The target is coenzyme PQQ synthesis protein D from Acetobacter: MNPEAVPRLHGVDGIRLAMAMTDTHQLSVGEGSEAVVVQLPPQARGIFPLIDGRNTVADLAVRLETRGVSASQFESVWRATVAVLAPCGLISISLPTP

The starting antibody Fv, numbered sequentially along its heavy (H:) and light (L:) chains, is: VH: QVQLQESGPGLVKPSETLSLTCTVSGFTGTNYEDHWVRQAPGKGLEWLGVIDDLRITKYNTPFTSRLTISVDTSKNQFSLKLSSVTAADTAVYYCARGRAGAILHWGQGTLVTVSS VL: EIVLTQSPDFQSVTPKEKVTITCRASQSISFFFHWYQQKPDQSPKLLIKHVSTLHSGIPSRFSGSGSGTDFTLTINSLEAEDAATYYCQQDNNGTATFGQGTKLEIK

In silico complex, binder last:
Amino acid sequence: MNPEAVPRLHGVDGIRLAMAMTDTHQLSVGEGSEAVVVQLPPQARGIFPLIDGRNTVADLAVRLETRGVSASQFESVWRATVAVLAPCGLISISLPTP
Amino acid sequence: QVQLQESGPGLVKPSETLSLTCTVSGFTGTNYEDHWVRQAPGKGLEWLGVIDDLRITKYNTPFTSRLTISVDTSKNQFSLKLSSVTAADTAVYYCARGRAGAILHWGQGTLVTVSS
Amino acid sequence: EIVLTQSPDFQSVTPKEKVTITCRASQSISFFFHWYQQKPDQSPKLLIKHVSTLHSGIPSRFSGSGSGTDFTLTINSLEAEDAATYYCQQDNNGTATFGQGTKLEIK
């Protein structure tokens, strides 16, 4: 996990993604018969609105700490969330431009 | 680009309140944290507390009963008040601005002496 | 409360040599860990943020590493201008602490 990296969502904004997440912390990814249901950490719902293509991973972590999520919990949640969404093409992570 | 400047009295009597103001200038965005840090003569750095751009404050545990950090956004200022001071509070006081936990910009510091 | 303990407290070093300063935390901490340099009569200056990210304008001879409770600042080829006091800092859970400092002098 690189704290300076900048995550971006693709094809969906973070507020909509948070709203799409079910009460059992699942998302349906893809269309029609190709849709796949993925499981996410509960805290991912609070992270999605903060993914704006400008916040670094460290910025996200600070915001989650104000909501009672420790830095170590954030690392676990973040890694699990990226592991689910990156293969689906919903999230990418880049280094900030110099 | 971001500049911070401490201001306030350099001499404070024991039992009174130490009051300092930091004026912030230069370009700034969101996602910042404003800190007070002090350094007694010949000693190390001691973090006092922080106020962020959402006005959430946190204080170092020994100071929770005596310390108040506040902000005046109309003047681009944040302030420190430390009540019931003793000689042990004699130090150089720094204001500083950070982001994501790292303190990027420091004021020059102002010496405050607590003496009768 | 997380206590940071630096080692050594003081070191006298020859120019061009490699210098290693360690900082040990009383509890495991994530990436909210930073290094500062302070020269006499000056304000502190950020060297390295988030364990290993070199701050803008800092010479590449400085590097940081570590995880959990053990963190290291390295100066690969010491310059005379590096004579200063070095502080580690953490801000896990939004409350910060500094190490006690490591003073470097040039032989």
């Amino acid at each position: 996990m690189n704290p300076e990296a900048v995550p971006r969502l693709h094809g969906v904004d973070g507020i909509r993604l948070a709203m799409a997440m079910t009460d059992t912390h699942q998302l349906s990814v893809g269309e029609g018969s190709e849709a796949v249901v993925v499981q996410l950490p509960p805290q991912a719902r609070g992270i999605f609105p903060l993914i704006d293509g400008r916040n670094t991973v460290a910025d996200l972590a600070v915001r989650l700490e104000t909501r009672g999520v420790s830095a170590s919990q954030f690392e676990s949640v973040w890694r699990a969330t990226v592991a689910v969404l990156a293969p689906c093409g919903l999230i990418s992570i880049s280094l900030p431009t110099p | 680009q971001v500049q911070l400047q401490e201001s306030g009295p350099g001499l404070v009597k024991p039992s009174e309140t130490l009051s300092l103001t930091c004026t912030v200038s230069g370009f700034t965005g969101t996602n910042y944290e404003d800190h007070w840090v002090r350094q007694a003569p010949g000693k190390g750095l001691e973090w006092l507390g922080v106020i962020d751009d959402l006005r959430i404050t946190k204080y170092n545990t020994p100071f929770t009963s005596r310390l108040t950090i506040s902000v005046d956004t109309s003047k681009n200022q944040f302030s420190l008040k430390l009540s019931s001071v003793t000689a042990a509070d004699t130090a150089v006081y720094y204001c500083a601005r950070g982001r994501a936990g790292a303190i990027l910009h420091w004021g020059q510091g102002t010496l405050v002496t607590v003496s009768s | 409360e997380i206590v940071l303990t630096q080692s050594p407290d003081f070191q006298s070093v020859t120019p061009k040599e490699k210098v290693t300063i360690t900082c040990r935390a009383s509890q495991s901490i994530s990436f909210f860990f930073h290094w500062y340099q302070q020269k006499p009569d000056q304000s502190p200056k950020l060297l390295i943020k988030h364990v290993s990210t070199l701050h803008s304008g800092i010479p590449s001879r400085f590097s940081g590493s570590g995880s959990g409770t053990d963190f290291t600042l390295t100066i690969n080829s010491l310059e005379a201008e590096d004579a200063a006091t070095y502080y580690c800092q953490q801000d896990n859970n939004g409350t910060a602490t500094f190490g006690q400092g490591t003073k470097l002098e040039i032989k």

All structures and outcomes here are computed predictions, with nothing measured in a laboratory.

## Variant 1

Problem: H:D53 forms a salt bridge with target R63, H:A100 rests on target A58, and L:F31 covers target M1, P3, A58, A61 and E75. What would you anticipate from D to E at position H:53, A to K at H:100 and F to A at L:31?

Solution: A large predicted decline, with no reliable placement on the target. Losing the ring's broad contact may contribute, but the mutations cannot be separated.

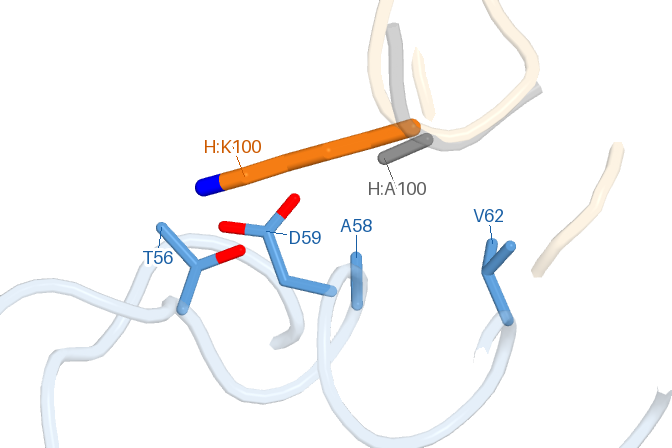
A to K at H:100, overlaid on the parent's pose, with the old side chain gray, the new orange, and target T56, A58, D59 and V62 blue. The close-ups each come from a single predicted structure, whose polar contacts are dashed; the description keeps to bonds found in a majority of the models.

## Variant 2

Problem: H:L54 grazes target R63. With L to E at position H:54, is predicted binding worse than for the parent sequence?

Solution: No, it is about equivalent, and the parent stays. Glutamate lies against R63 and forms a salt bridge, whose benefit may be offset by the cost of shedding water.

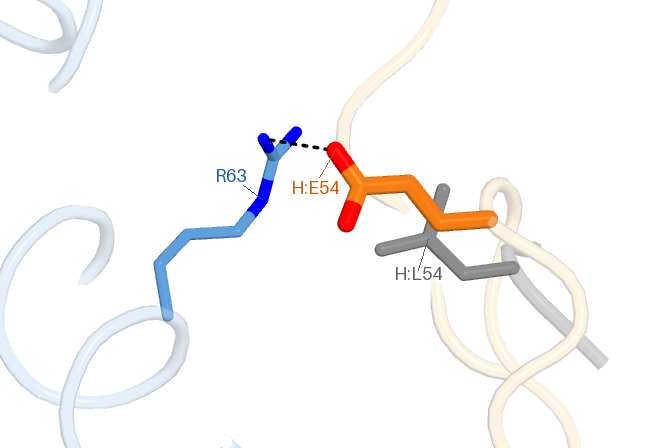
L to E at H:54, beside target R63.

## Variant 3

Problem: L:H50 contacts target P3, E4 and A58, hydrogen bonding to E4. Does H to V at position L:50 make a better or a worse binder?

Solution: A far worse one is predicted, and no convincing complex emerges. Valine is shorter and its side chain cannot hydrogen bond, which suggests that the link to E4 matters.

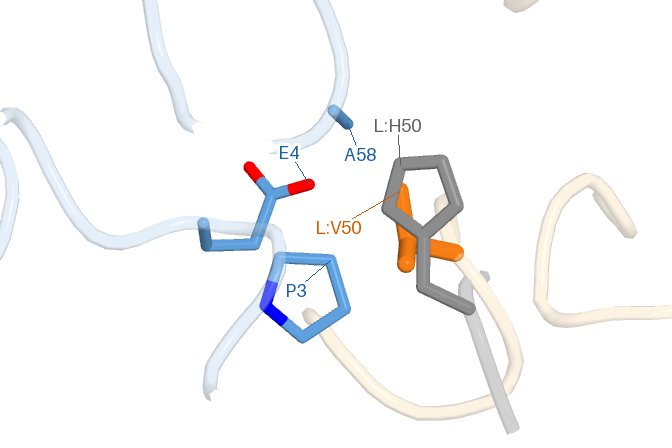
H to V at L:50, with target P3, E4 and A58.

## Variant 4

Problem: L:S30 touches target A71 and hydrogen bonds to E75, L:F31 covers target M1, P3, A58, A61 and E75, and the L:N93 backbone bonds to target E65. Does binding get worse or better with S to G at position L:30, F to Y at L:31 and N to H at L:93?

Solution: Much worse, by prediction. The binding geometry is too uncertain to show which mutation is responsible.

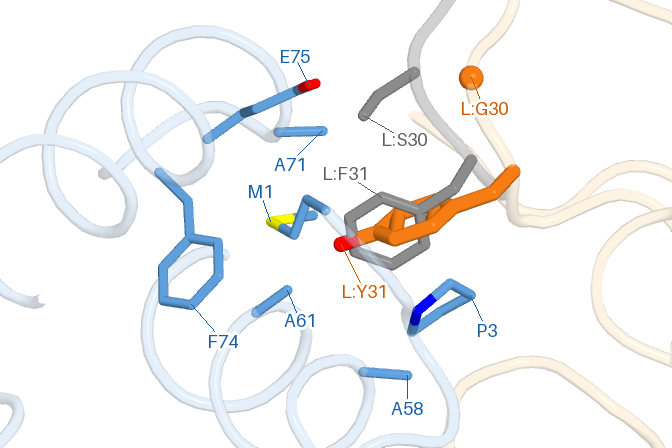
F to Y at L:31 and S to G at L:30, near target M1, P3, A71 and E75.

## Variant 5

Problem: H:R99 forms a salt bridge with target D59, L:S30 meets target A71 and E75, and L:F32 lies on target A61, V62, E65 and A71. What would you expect from R to Y at position H:99, S to K at L:30 and F to Y at L:32?

Solution: A steep predicted decline, without a dependable pose. Losing the charge opposite D59 is one plausible cause among several.

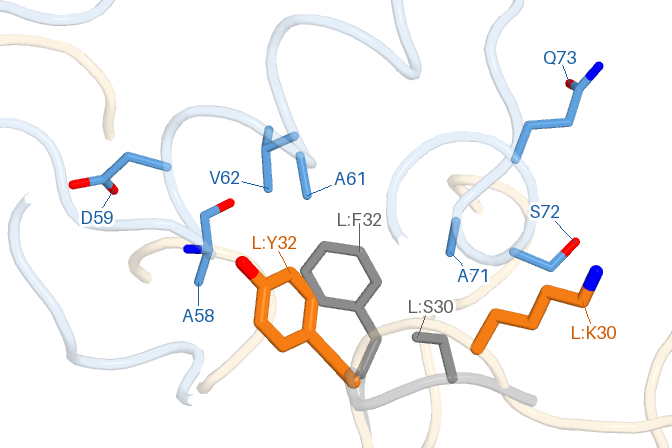
F to Y at L:32 and S to K at L:30, overlaid on the parent's pose near target A61, V62 and A71.

## Variant 6

Problem: H:N31 hydrogen bonds to target N55 and R63, while L:H50 bonds to target E4 and touches P3 and A58. Do N to K at position H:31 and H to K at L:50 make binding worse?

Solution: Yes, far worse in the prediction, which cannot place the binder confidently. Long, flexible lysines may reproduce these hydrogen bonds poorly, although neither is tested alone.

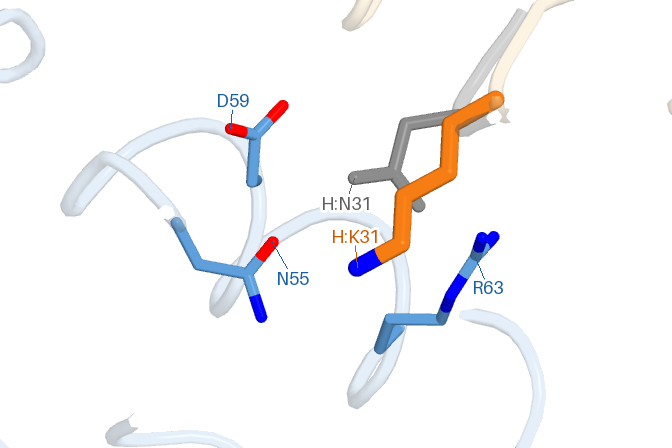
N to K at H:31, overlaid on the parent's pose beside target N55, D59 and R63.

## Variant 7

Problem: H:D52 has no consistent target contact. Would you judge the binder better or worse with D to N at position H:52?

Solution: Better, as computed, and this becomes the parent sequence. Asparagine brushes target R63 and T66, while L:F32 loses contact with target E65. These small shifts do not readily explain the gain.

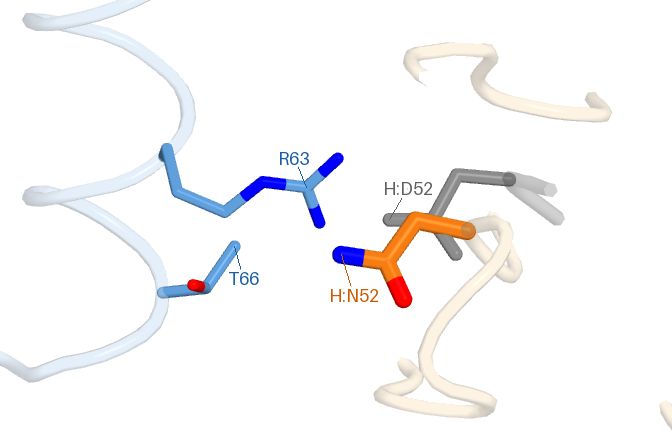
D to N at H:52, with target R63 and T66.

## Variant 8

Problem: H:A100 now sits against target A58 and D59, L:S30 hydrogen bonds to target E75, and L:N92 skims target A71. Which way does binding go with A to I at position H:100, S to H at L:30 and N to W at L:92?

Solution: Predicted binding is far worse, and no trustworthy pose remains. Every replacement is larger, so crowding is a reasonable guess.

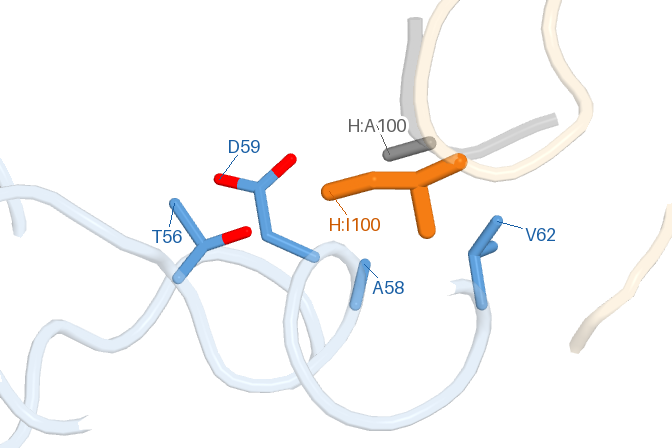
A to I at H:100, overlaid on the parent's pose near target T56, A58, D59 and V62.

## Variant 9

Problem: With H:A100 still against target A58 and D59, what would you anticipate from A to M at position H:100 alone?

Solution: A large predicted decline, again with no settled placement. There is probably little room against this target helix, which also fits the earlier lysine and isoleucine variants.

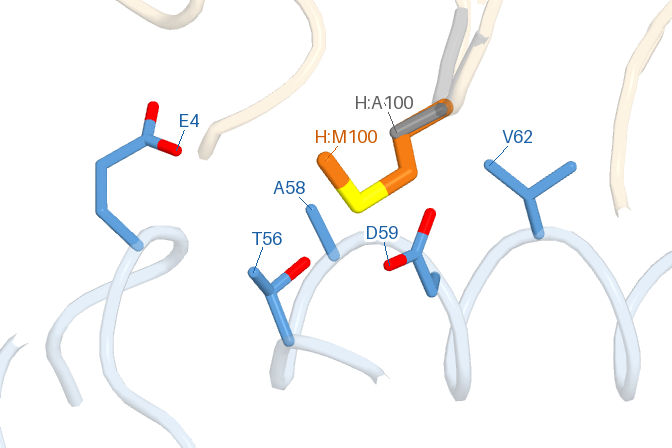
A to M at H:100, overlaid on the parent's pose near target A58, D59 and V62.

## Variant 10

Problem: L:F32 contacts target A61, V62 and A71, and L:N93 hydrogen bonds to the target A71 backbone. Is a variant with F to I at position L:32 and N to G at L:93 worse than the parent sequence?

Solution: No, it is predicted to be far better, and both mutations carry forward. L:I32 keeps only A71, the L:G93 backbone bonds to target E65, and L:F31 regains target E75. Meanwhile H:I56 leaves target T66, L:S30 loses its E75 bond, and L:D91 approaches the like-charged E65. Glycine's flexibility may help the loop settle, but neither mutation is isolated.

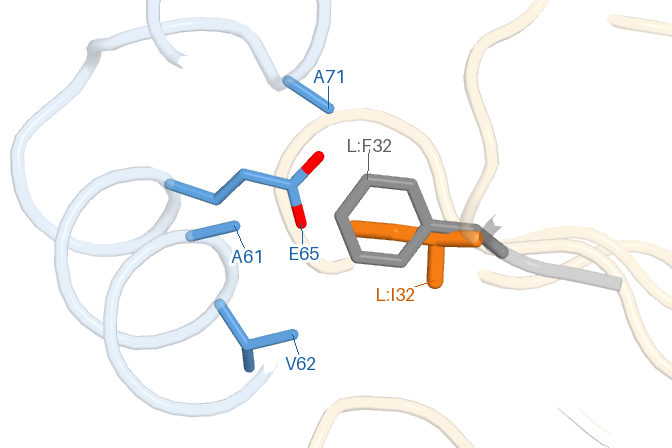
F to I at L:32, with target A61, V62, E65 and A71.

## Variant 11

Problem: H:Y32 has no stable target contact, H:G101 grazes target V62, and L:I32 touches target A71. Do Y to P at position H:32, G to R at H:101 and I to F at L:32 give a better or a worse binder?

Solution: A better one is predicted, and it becomes the parent sequence. H:R101 lies on V62 and forms a salt bridge with target E65, L:F32 recovers target A61 and V62, and H:P32 makes no lasting contact. H:R99 adds a bond to the target R54 backbone, L:H50 trades packing against target A58 for E4, and H:A100 leaves target D59. The new charge pair, restored ring and separation of L:D91 from E65 may all contribute.

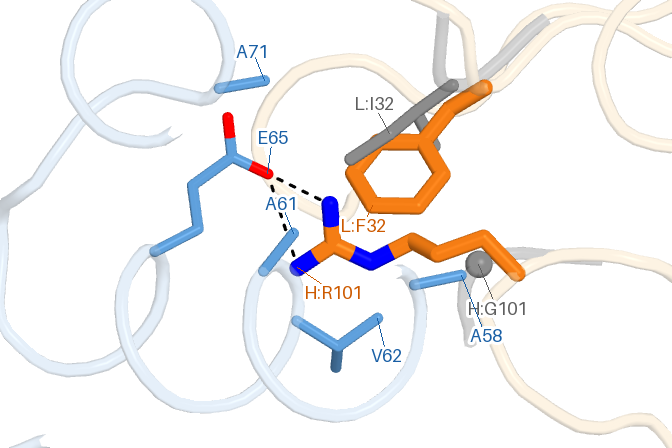
I to F at L:32 and G to R at H:101, with target A61, V62, E65 and A71.

## Variant 12

Problem: H:R99 engages target R54 and D59, H:R101 meets target V62 and E65, and L:F32 covers target A61, V62 and A71. Does binding get worse or better with R to N at position H:99, R to K at H:101 and F to K at L:32?

Solution: Much worse, by prediction. H:N99 only hydrogen bonds to D59, H:K101 keeps only V62, and L:F31 loses target E75. L:K32 pairs with E65, apparently too little to replace the ring's packing and the arginine salt bridges.

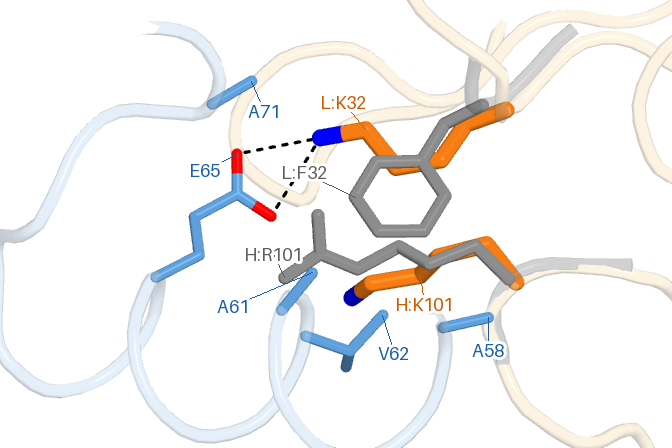
F to K at L:32 and R to K at H:101, with target A61, V62, E65 and A71.

## Variant 13

Problem: H:T30 lightly touches target R54 and N55, and H:L54 rests on target R63. What would you expect from T to S at position H:30 and L to E at H:54?

Solution: Essentially no predicted change, so the parent stays. H:S30 has no persistent contact, while H:E54 forms salt bridges with target R63 and R67. Again, pairing charges here may only repay the cost of dehydrating them.

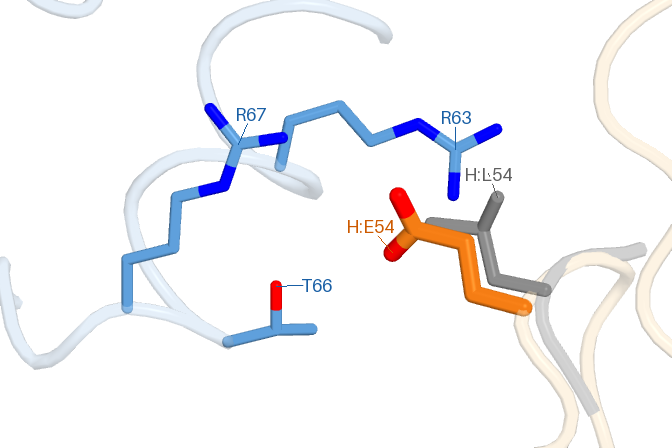
L to E at H:54, with target R63, T66 and R67.

## Variant 14

Problem: Framework residue L:K49 skims target E4, while L:H50 contacts target P3 and E4 and hydrogen bonds to the latter. Is binding worse with K to Y at position L:49 and H to L at L:50?

Solution: Yes, it is computed to be far worse. L:Y49 leans on E4 and L:L50 on target P3 and A58, but the hydrogen bond is gone. As with valine, a nonpolar side chain seems a poor substitute for this histidine.

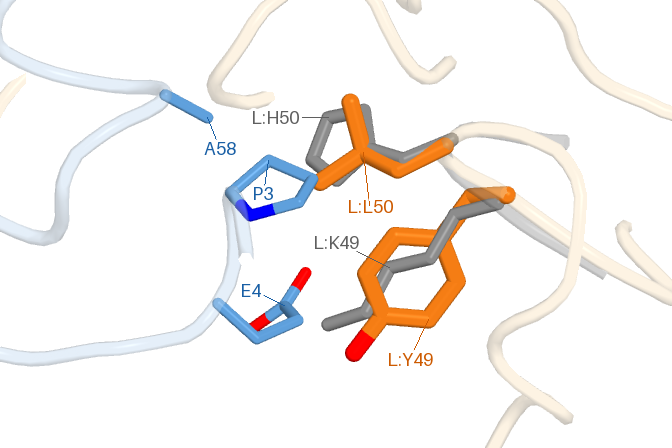
H to L at L:50 and K to Y at L:49, with target P3, E4 and A58.

## Variant 15

Problem: H:R99 pairs with target D59 and bonds to the R54 backbone, while the L:G93 backbone bonds to target E65. Do R to S at position H:99 and G to R at L:93 make a better or a worse binder?

Solution: A worse one is predicted. H:S99 and L:R93 merely brush D59 and E65, respectively. A new salt bridge from L:K49 to target E4 seems insufficient compensation.

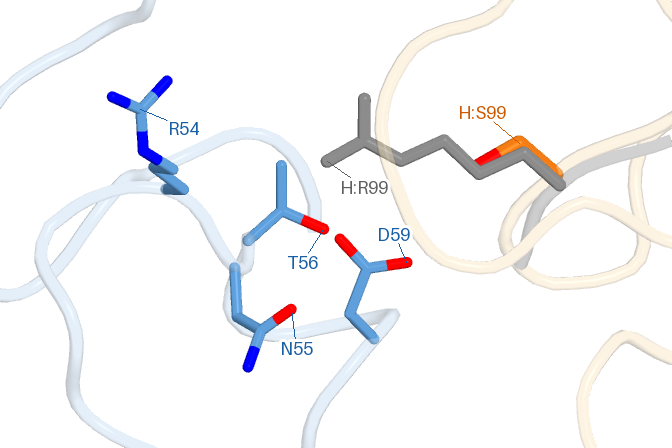
R to S at H:99, with target R54, N55, T56 and D59.

## What the predictions favor

Variant 11 is the best overall, with a confidently modelled interface and far better predicted binding than the start. It carries H:N52, H:P32, H:R101 and L:G93, with L:F32 restored.

Its sequence is: VH: QVQLQESGPGLVKPSETLSLTCTVSGFTGTNPEDHWVRQAPGKGLEWLGVINDLRITKYNTPFTSRLTISVDTSKNQFSLKLSSVTAADTAVYYCARGRARAILHWGQGTLVTVSS VL: EIVLTQSPDFQSVTPKEKVTITCRASQSISFFFHWYQQKPDQSPKLLIKHVSTLHSGIPSRFSGSGSGTDFTLTINSLEAEDAATYYCQQDNGGTATFGQGTKLEIK

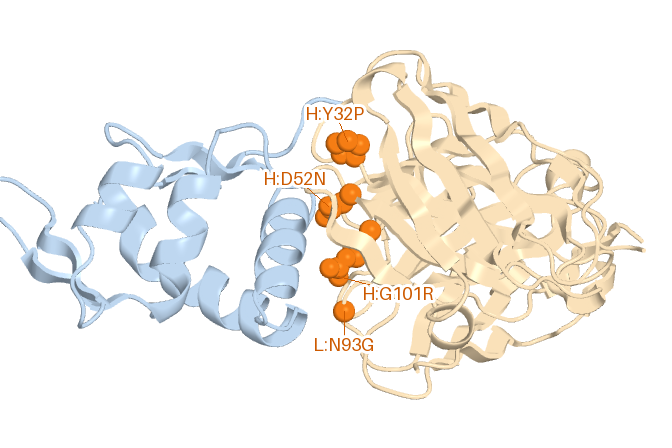
The final complex, with the target pale blue, the binder pale orange and side chains that differ from the start as orange spheres.

The predictions favor nonpolar packing flanked by partners for the target's acidic residues. L:F31 covers target M1, P3, A58, A61 and E75, and L:F32 covers target A61, V62 and A71, although isoleucine there also appears in an improved variant. Arginines at H:99 and H:101 pair with target D59 and E65, while L:H50 and L:T53 hydrogen bond to target E4. Polar H:N31 and acidic H:D53 engage target R63.

They also favor a small residue at H:100, asparagine over aspartate at H:52, and possibly glycine at L:93. The clearest things to avoid are bulk at H:100 and losing the histidine at L:50, since each is supported by a single mutation. Extra salt bridges from H:54 bring no predicted benefit.